A glutamate presents its negative charge from a loop of our target, a bacterial RidA family protein, with an aspartate close by and a partly hydrophobic helix beyond. Our binder is an antibody Fv.

Target sequence: MTHQRILTKSSKDGDIFPDIDYRTSKAVRAGNMVFVEGQTGLTMDGSGFVGEGDPAAQADNAMKNVKVILEAAGARMEDICKITTYVTDASYRDLVYPVLARHMPAVYPCSTGVVVSALGKPYADFEIDVFAVIPSERAAETNSPGS

Starting binder: VH: DVQLQESGPSLVKPSQTLSLTCSVTGDLVDASLWSWIRKFPGNRLEYMGYVSSVGIAYYNPSLKSRISITRDTSKNQYYLDLNSVTTEDTATYYCANGGLKYWGQGTLVTVSA VL: DIVLTQSPATLSVTPGNSVSLSCRASQSIVEKLHWYQQKSHESPRLLIKFVSIRLSGIPSRFSGSGSGTDFTLSINSVETEDFGMYFCQQSFRQPYTFGGGTKLEIK

The predicted pose of the binder on its target:
Amino acid sequence: MTHQRILTKSSKDGDIFPDIDYRTSKAVRAGNMVFVEGQTGLTMDGSGFVGEGDPAAQADNAMKNVKVILEAAGARMEDICKITTYVTDASYRDLVYPVLARHMPAVYPCSTGVVVSALGKPYADFEIDVFAVIPSERAAETNSPGS
Amino acid sequence: DVQLQESGPSLVKPSQTLSLTCSVTGDLVDASLWSWIRKFPGNRLEYMGYVSSVGIAYYNPSLKSRISITRDTSKNQYYLDLNSVTTEDTATYYCANGGLKYWGQGTLVTVSA
Amino acid sequence: DIVLTQSPATLSVTPGNSVSLSCRASQSIVEKLHWYQQKSHESPRLLIKFVSIRLSGIPSRFSGSGSGTDFTLSINSVETEDFGMYFCQQSFRQPYTFGGGTKLEIK
Repeated sequence: MTHQRILTKSSKDGDIFPDIDYRTSKAVRAGNMVFVEGQTGLTMDGSGFVGEGDPAAQADNAMKNVKVILEAAGARMEDICKITTYVTDASYRDLVYPVLARHMPAVYPCSTGVVVSALGKPYADFEIDVFAVIPSERAAETNSPGS
Repeated sequence: DVQLQESGPSLVKPSQTLSLTCSVTGDLVDASLWSWIRKFPGNRLEYMGYVSSVGIAYYNPSLKSRISITRDTSKNQYYLDLNSVTTEDTATYYCANGGLKYWGQGTLVTVSA
Repeated sequence: DIVLTQSPATLSVTPGNSVSLSCRASQSIVEKLHWYQQKSHESPRLLIKFVSIRLSGIPSRFSGSGSGTDFTLSINSVETEDFGMYFCQQSFRQPYTFGGGTKLEIK
């Protein structure tokens, strides 16, 4: 079965690598597994950034993006199994985790939190990686052509 | 557009608490992060701290336990309280957003006997 | 705390000439360096964020460069409305800190 490439895009849209066509997806679905691109305060269409100087607002935007991306892959927020969070200052953890909890009230994902010097955009202070697994009974329904 | 305006006393006696209000329009106090900054005579700027959209505050360690930053979402305001002031706290006080893009006009507070 | 050292403290210039203002950080702040202008009796105005991103409404004669520890604000063909104080500010680590300022004045 071929992997599903969700919301594909190109890096030539004026990003870090203007001379390289680095093609990515917002998610890839491989059977029951969904791999979500790291999300920040960047809007889904890449036209703006939410929450400069406000890590909690960045986290809220990131989780709204995660929801849209997961649904496009046939998953739900409750299918999230693993998150990895990145912040640029240790004090930001207290700002972002309450926001994540609001978006995942009964999910209980495995969590790794890391403090880093910088993220891909200088105005980004929060990023999240999400791995989800669709339960077998739902995966069969959403993985079938014509379902 | 976001607009901020400081209000409060212009004169405070030593050992008292300096209390300021920032009134916010064009954004919700509980939807963003809000900062206080002060400028001393001689053009030195000091970041004092913030209150976040989740209600958690950060305080510059240089101010230790003297500072409190709070908010009132029903009035769309946030507040600075600075305890036990001395003449060294004489400064122009500004409120600003988290990215320090939108600033109030500033209010001069003089600490004098 | 991260110390930002601005130089020179005062810069006298004839309108029409170009100038560069320096900000040096005590440790790498990557690209989390911002520039403000403050005229007499006004609040600080954000000119350039993240080293080189000019805010909407800021004239193109203002530009920023640098990375790590050394940063420059350049003003090509200074105009009379440009005179005032200029501050750099870092957002790499709390507490945020500001430089001591450069006064740009008419020669």

Every structure and binding effect here is computed, not measured. The prefixes H: and L: mark the binder's heavy and light chains, target residues have no prefix, and numbering runs sequentially along each chain. We compare each candidate with the parent sequence, meaning the best design so far.

## A framework lysine

If we introduce L:K49G, should we expect the binder to improve? No, expect a steep decline. L:K49 lies against E52 and forms a salt bridge with it. Glycine removes both the charge and the side chain, and no reliable binding pose emerges. Either loss could matter, and the lysine stays.

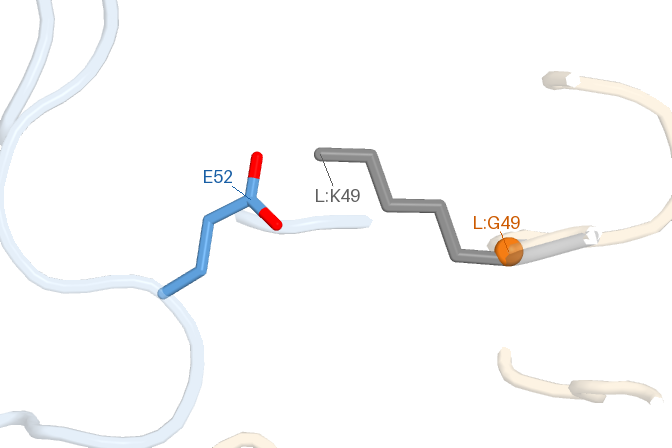
L:K49G is overlaid on the earlier pose beside E52, with the old side chain gray, the new residue orange and the target blue. Each close-up shows one of several predicted models, with close polar atoms joined by dashes; the text goes by what most predictions agree on, which may be fewer bonds.

## Isoleucine, proline and asparagine

Would H:S52I, H:G99P and L:K49N together tighten or loosen the grip on the target? Loosen it greatly, by prediction. In the parent sequence, H:S52 grazes L95, H:G99 grazes E52 and G53, and L:K49 pairs with E52. The candidate cannot be placed with confidence. Added bulk, a constrained backbone and a lost charge are all possible causes.

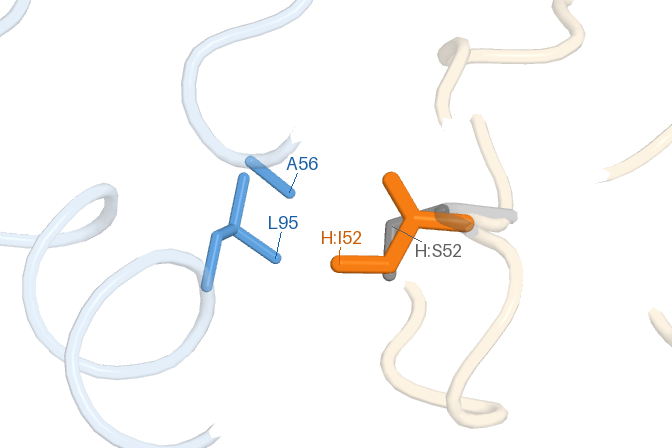
H:S52I is overlaid on the earlier pose, near A56 and L95.

## Two smaller residues

Where do H:D30G and H:I56V put us: stronger binder, weaker binder or no change? A stronger binder is predicted, and both join the parent sequence. Neither H:D30 nor its replacement contacts the target steadily, while H:V56 rests against D94 and L95 just as isoleucine does. These contacts do not explain the gain or single out either mutation.

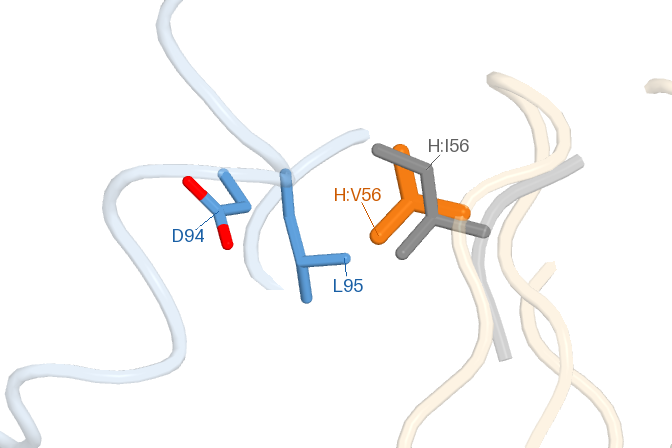
H:I56V is shown with D94 and L95.

## A tyrosine in CDR-L3

Will the target be bound less tightly after L:Y96L? No, the prediction is about equally tightly. L:Y96 only brushes Y92, and leucine makes no lasting contact. The ring apparently contributes little, but with nothing gained, we keep it.

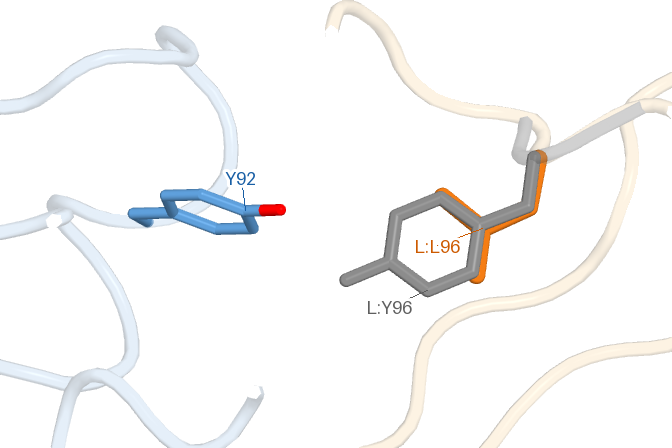
L:Y96L is shown beside Y92.

## Three larger side chains

Is binding worse or better with H:S53I, H:G98L and L:K32W? Far worse, as computed. H:S53 skims A56, H:G98 skims E52 and G53, and L:K32 forms a salt bridge with D125. The candidate has no dependable pose. Tryptophan cannot replace that charge pairing, though crowding by either heavy-chain mutation could also be responsible.

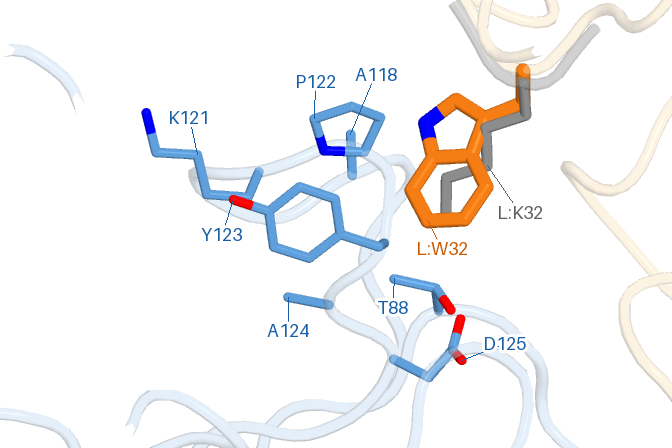
L:K32W is shown among target residues including T88, P122 and D125.

## Trading polar and oily groups

Should we expect improvement from H:L33Q, H:Y58L and L:Q94L? No, expect a decline. H:Q33 retains leucine's packing and backbone hydrogen bond with D54, and adds a bond to the G53 backbone. H:L58 meets S91 and L95, where tyrosine has no steady contact. L:L94 loses glutamine's backbone hydrogen bond with D89 and only grazes D89, S91 and Y92.

Elsewhere, L:K32 gains a hydrogen bond to the P122 backbone, L:R93 to the T88 backbone, and L:Y96 to Y92. More hydrogen bonds need not help, since polar groups must shed water to form them, but we cannot isolate the cause here.

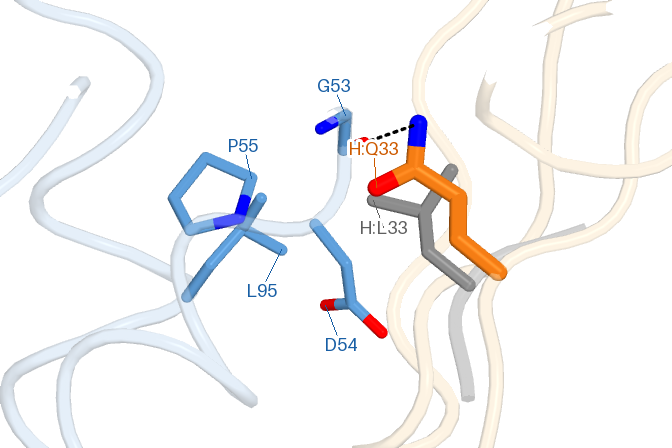
H:L33Q is shown with G53, D54, P55 and L95.

## Two asparagines and a valine

Would H:Y58N, H:G99N and L:K32V tighten or loosen the grip? Loosen it sharply, the prediction says, leaving no credible pose. H:Y58 has no stable contact to lose, and H:G99 lightly touches E52 and G53, but valine cannot preserve the salt bridge from L:K32 to D125. Suspicion again falls on losing that lysine, although other mutations accompany it both times.

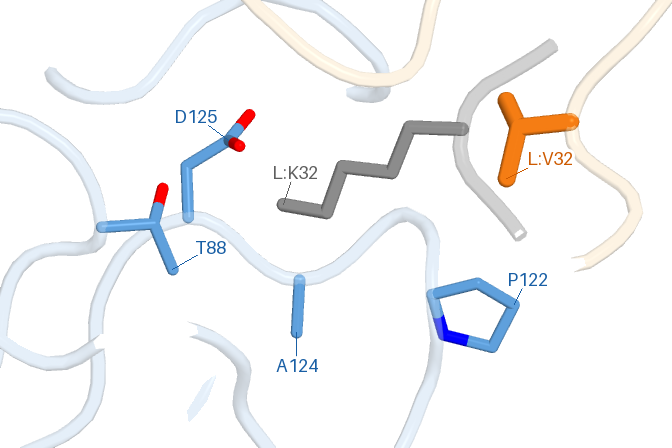
L:K32V is shown with T88, P122, A124 and D125.

## A serine in CDR-H3

Which bin takes H:G99S: stronger binder, weaker binder or no change? Stronger binder, by prediction, and the mutation is carried forward. Glycine only skims E52 and G53, whereas serine settles against E52. A small side chain plausibly fills spare room here. Proline and asparagine may fit less well, but we have seen them only in combinations.

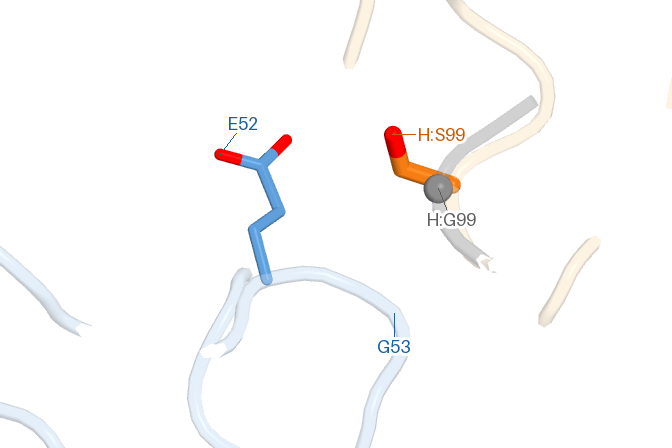
H:G99S is shown beside E52 and G53.

## Leucine to valine

Will the target be bound less tightly after H:L33V? Yes, we expect much less tightly. H:L33 lies against D54 and shares a backbone hydrogen bond with it; with valine, no trustworthy pose remains. Valine is shorter and branches nearer the backbone, so reach or shape probably matters.

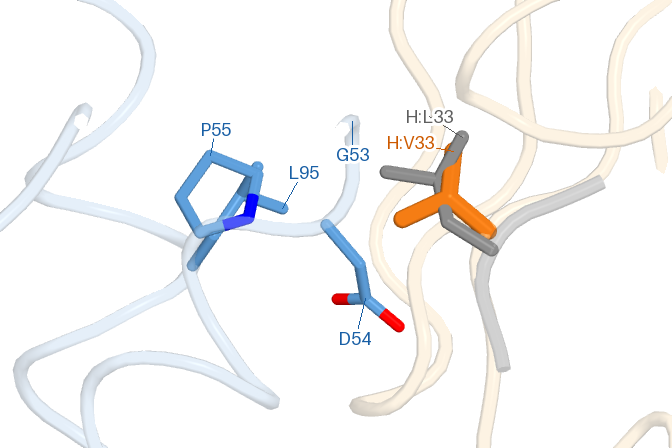
H:L33V is shown with G53, D54, P55 and L95.

## Around the rim

Is binding worse or better with H:A31E, H:Y58L and L:R93S? Better, as modelled, and all three enter the parent sequence. H:E31 grazes D54 as alanine does, and L:S93 grazes D89 as arginine does. H:L58 picks up a faint contact with S91 that tyrosine lacks. Such small differences leave the gain unexplained, especially as the binder grows more negative near acidic residues.

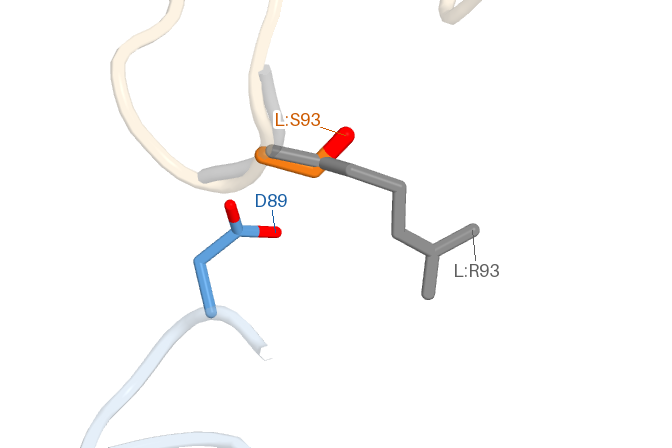
L:R93S is shown beside D89.

## Rearranging charges

If we introduce H:G98S, L:K49D and L:S93K, should the binder improve? No, expect no meaningful change, so none is kept. L:D49 replaces the salt bridge to E52 with a like charge nearby. Meanwhile H:S98 hydrogen-bonds to the E52 backbone and presses against G53 and D54, where glycine only brushes G53. L:K93 still grazes D89, and L:K32 gains a hydrogen bond to the P122 backbone.

The new contacts may offset the repulsion. In this setting, at least, the salt bridge to E52 is dispensable.

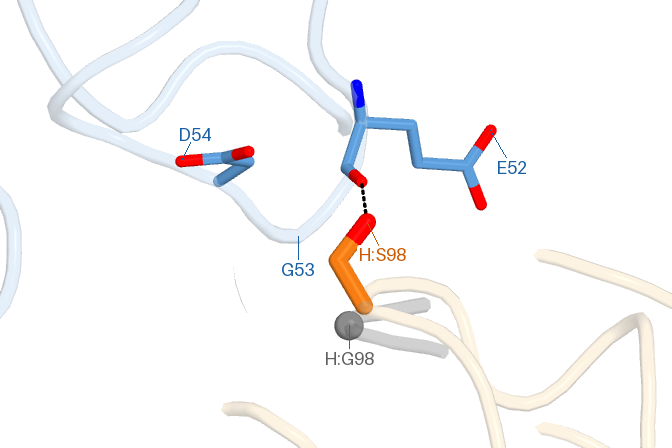
H:G98S is shown with E52, G53 and D54.

## Leucine's isomer

Would H:L33I tighten or loosen the grip? Loosen it, according to the prediction. Isoleucine preserves the packing and backbone hydrogen bond with D54, and L:K32 gains a hydrogen bond to T88, so the contacts do not explain the decline. Taken with valine, and less directly glutamine, it suggests a preference for leucine's particular shape.

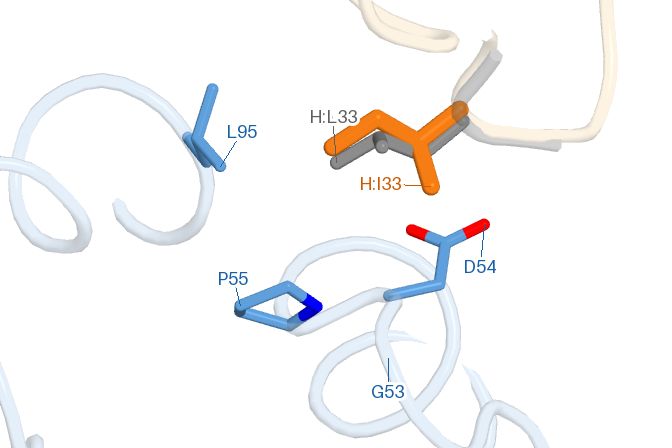
H:L33I is shown with G53, D54, P55 and L95.

## Adding a charge, removing a ring

Do H:S32K and H:Y50L make a stronger binder, a weaker binder or no difference? No real difference is predicted, and the parent sequence stands. H:K32 brushes D54 as serine does, and H:L50 maintains tyrosine's packing against L95, which may simply need a hydrophobic neighbor.

Elsewhere, H:L58 settles against S91 and L95, and L:K32 hydrogen-bonds to T88, while H:V54 loses its packing with L95 and L:Q94 with D89. These shifts may cancel.

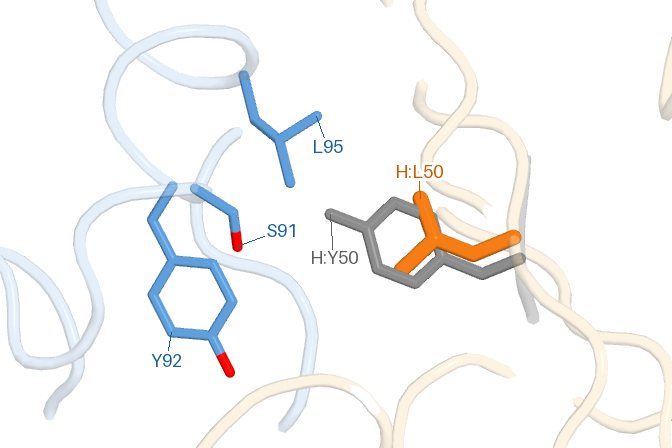
H:Y50L is shown with S91, Y92 and L95.

## Alanine and leucine

Will the target be bound less tightly after H:G98A and L:E31L? No, about equally tightly, as computed. H:A98 lies against G53 and D54, extending glycine's faint touch on G53, while neither L:E31 nor L:L31 engages the target steadily. We adopt neither mutation.

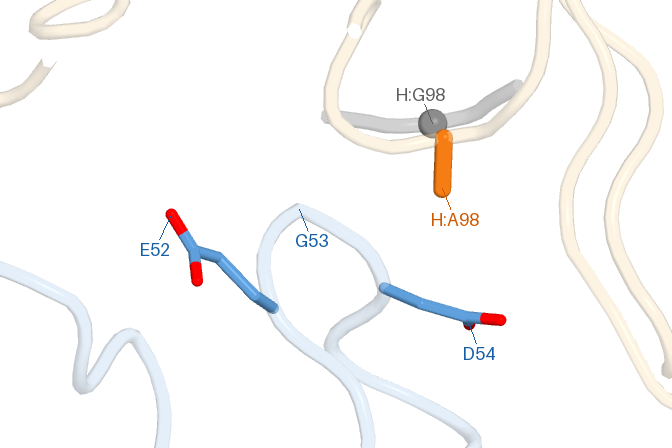
H:G98A is shown with E52, G53 and D54.

## The alanine alone

Is binding worse or better with H:G98A by itself? Neither; predicted binding is essentially unchanged. The added methyl group again brings packing against G53 and D54 without evident benefit, so glycine stays. This also suggests that L:E31L is close to neutral.

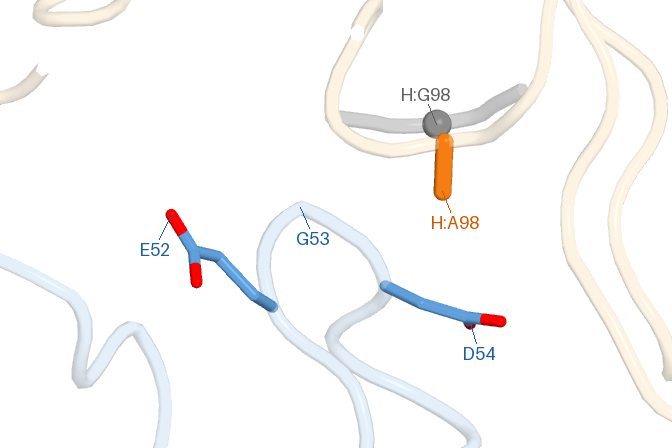
H:G98A appears beside E52, G53 and D54.

## Alanine and glutamate

Should we expect improvement from pairing H:G98A with L:I53E? No, expect much the same binding, and the parent sequence is retained. Alanine meets G53 and D54 as before. L:I53 touches Y123 in the starting binder but has no steady contact in the parent sequence. Glutamate has none either, which may be why its charge is tolerated.

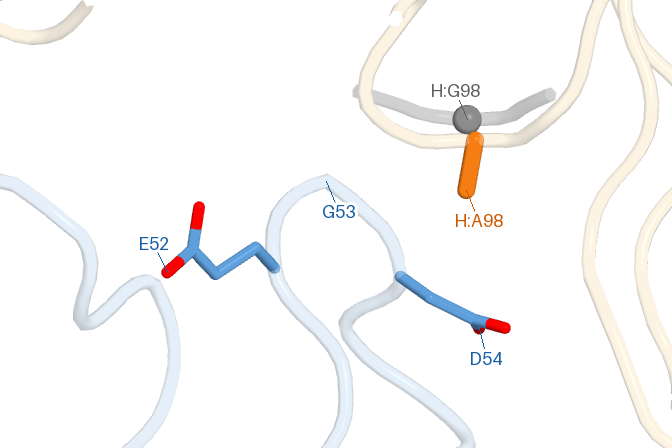
H:G98A is drawn with target residues E52, G53 and D54.

## What this target wants

The best design carries H:D30G, H:A31E, H:I56V, H:Y58L, H:G99S and L:R93S. It is predicted to bind far better than the start, with a confidently modelled interface.

Final binder: VH: DVQLQESGPSLVKPSQTLSLTCSVTGDLVGESLWSWIRKFPGNRLEYMGYVSSVGVALYNPSLKSRISITRDTSKNQYYLDLNSVTTEDTATYYCANGSLKYWGQGTLVTVSA VL: DIVLTQSPATLSVTPGNSVSLSCRASQSIVEKLHWYQQKSHESPRLLIKFVSIRLSGIPSRFSGSGSGTDFTLSINSVETEDFGMYFCQQSFSQPYTFGGGTKLEIK

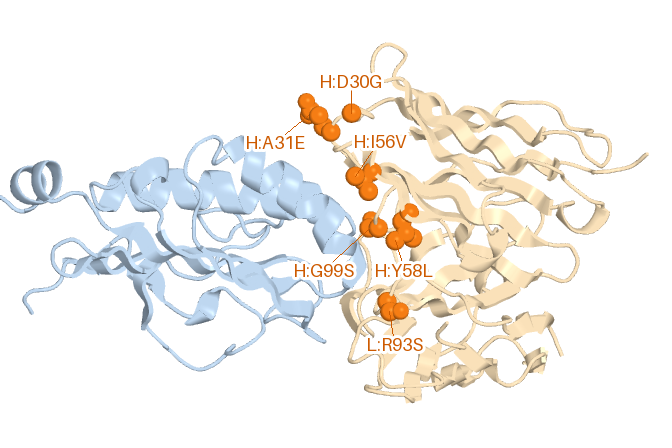
The final complex shows the target in pale blue and the binder in pale orange, with side chains that differ from the start as orange spheres.

Along the acidic loop, the predictions favor leucine at H:33 against D54, a small serine at H:99 against E52, and lysine at L:49 pairing with E52. They also support lysine at L:32 opposite D125, though only through combined mutations.

Hydrophobic side chains cover the helix: H:Y50, H:V54 and H:V56 meet L95, and H:V54 also reaches P98. In the light chain, L:F50 lies against P122 and Y123, and L:F92 against S117, although neither is varied. Polar L:Q94 contacts D89 and hydrogen-bonds to Y92.

The predictions discourage valine or isoleucine at H:33, glycine at L:49, and combinations that remove either lysine while putting proline, leucine or asparagine at H:98 or H:99. Small residues are tolerated at H:98, but extra contacts alone do not assure stronger predicted binding.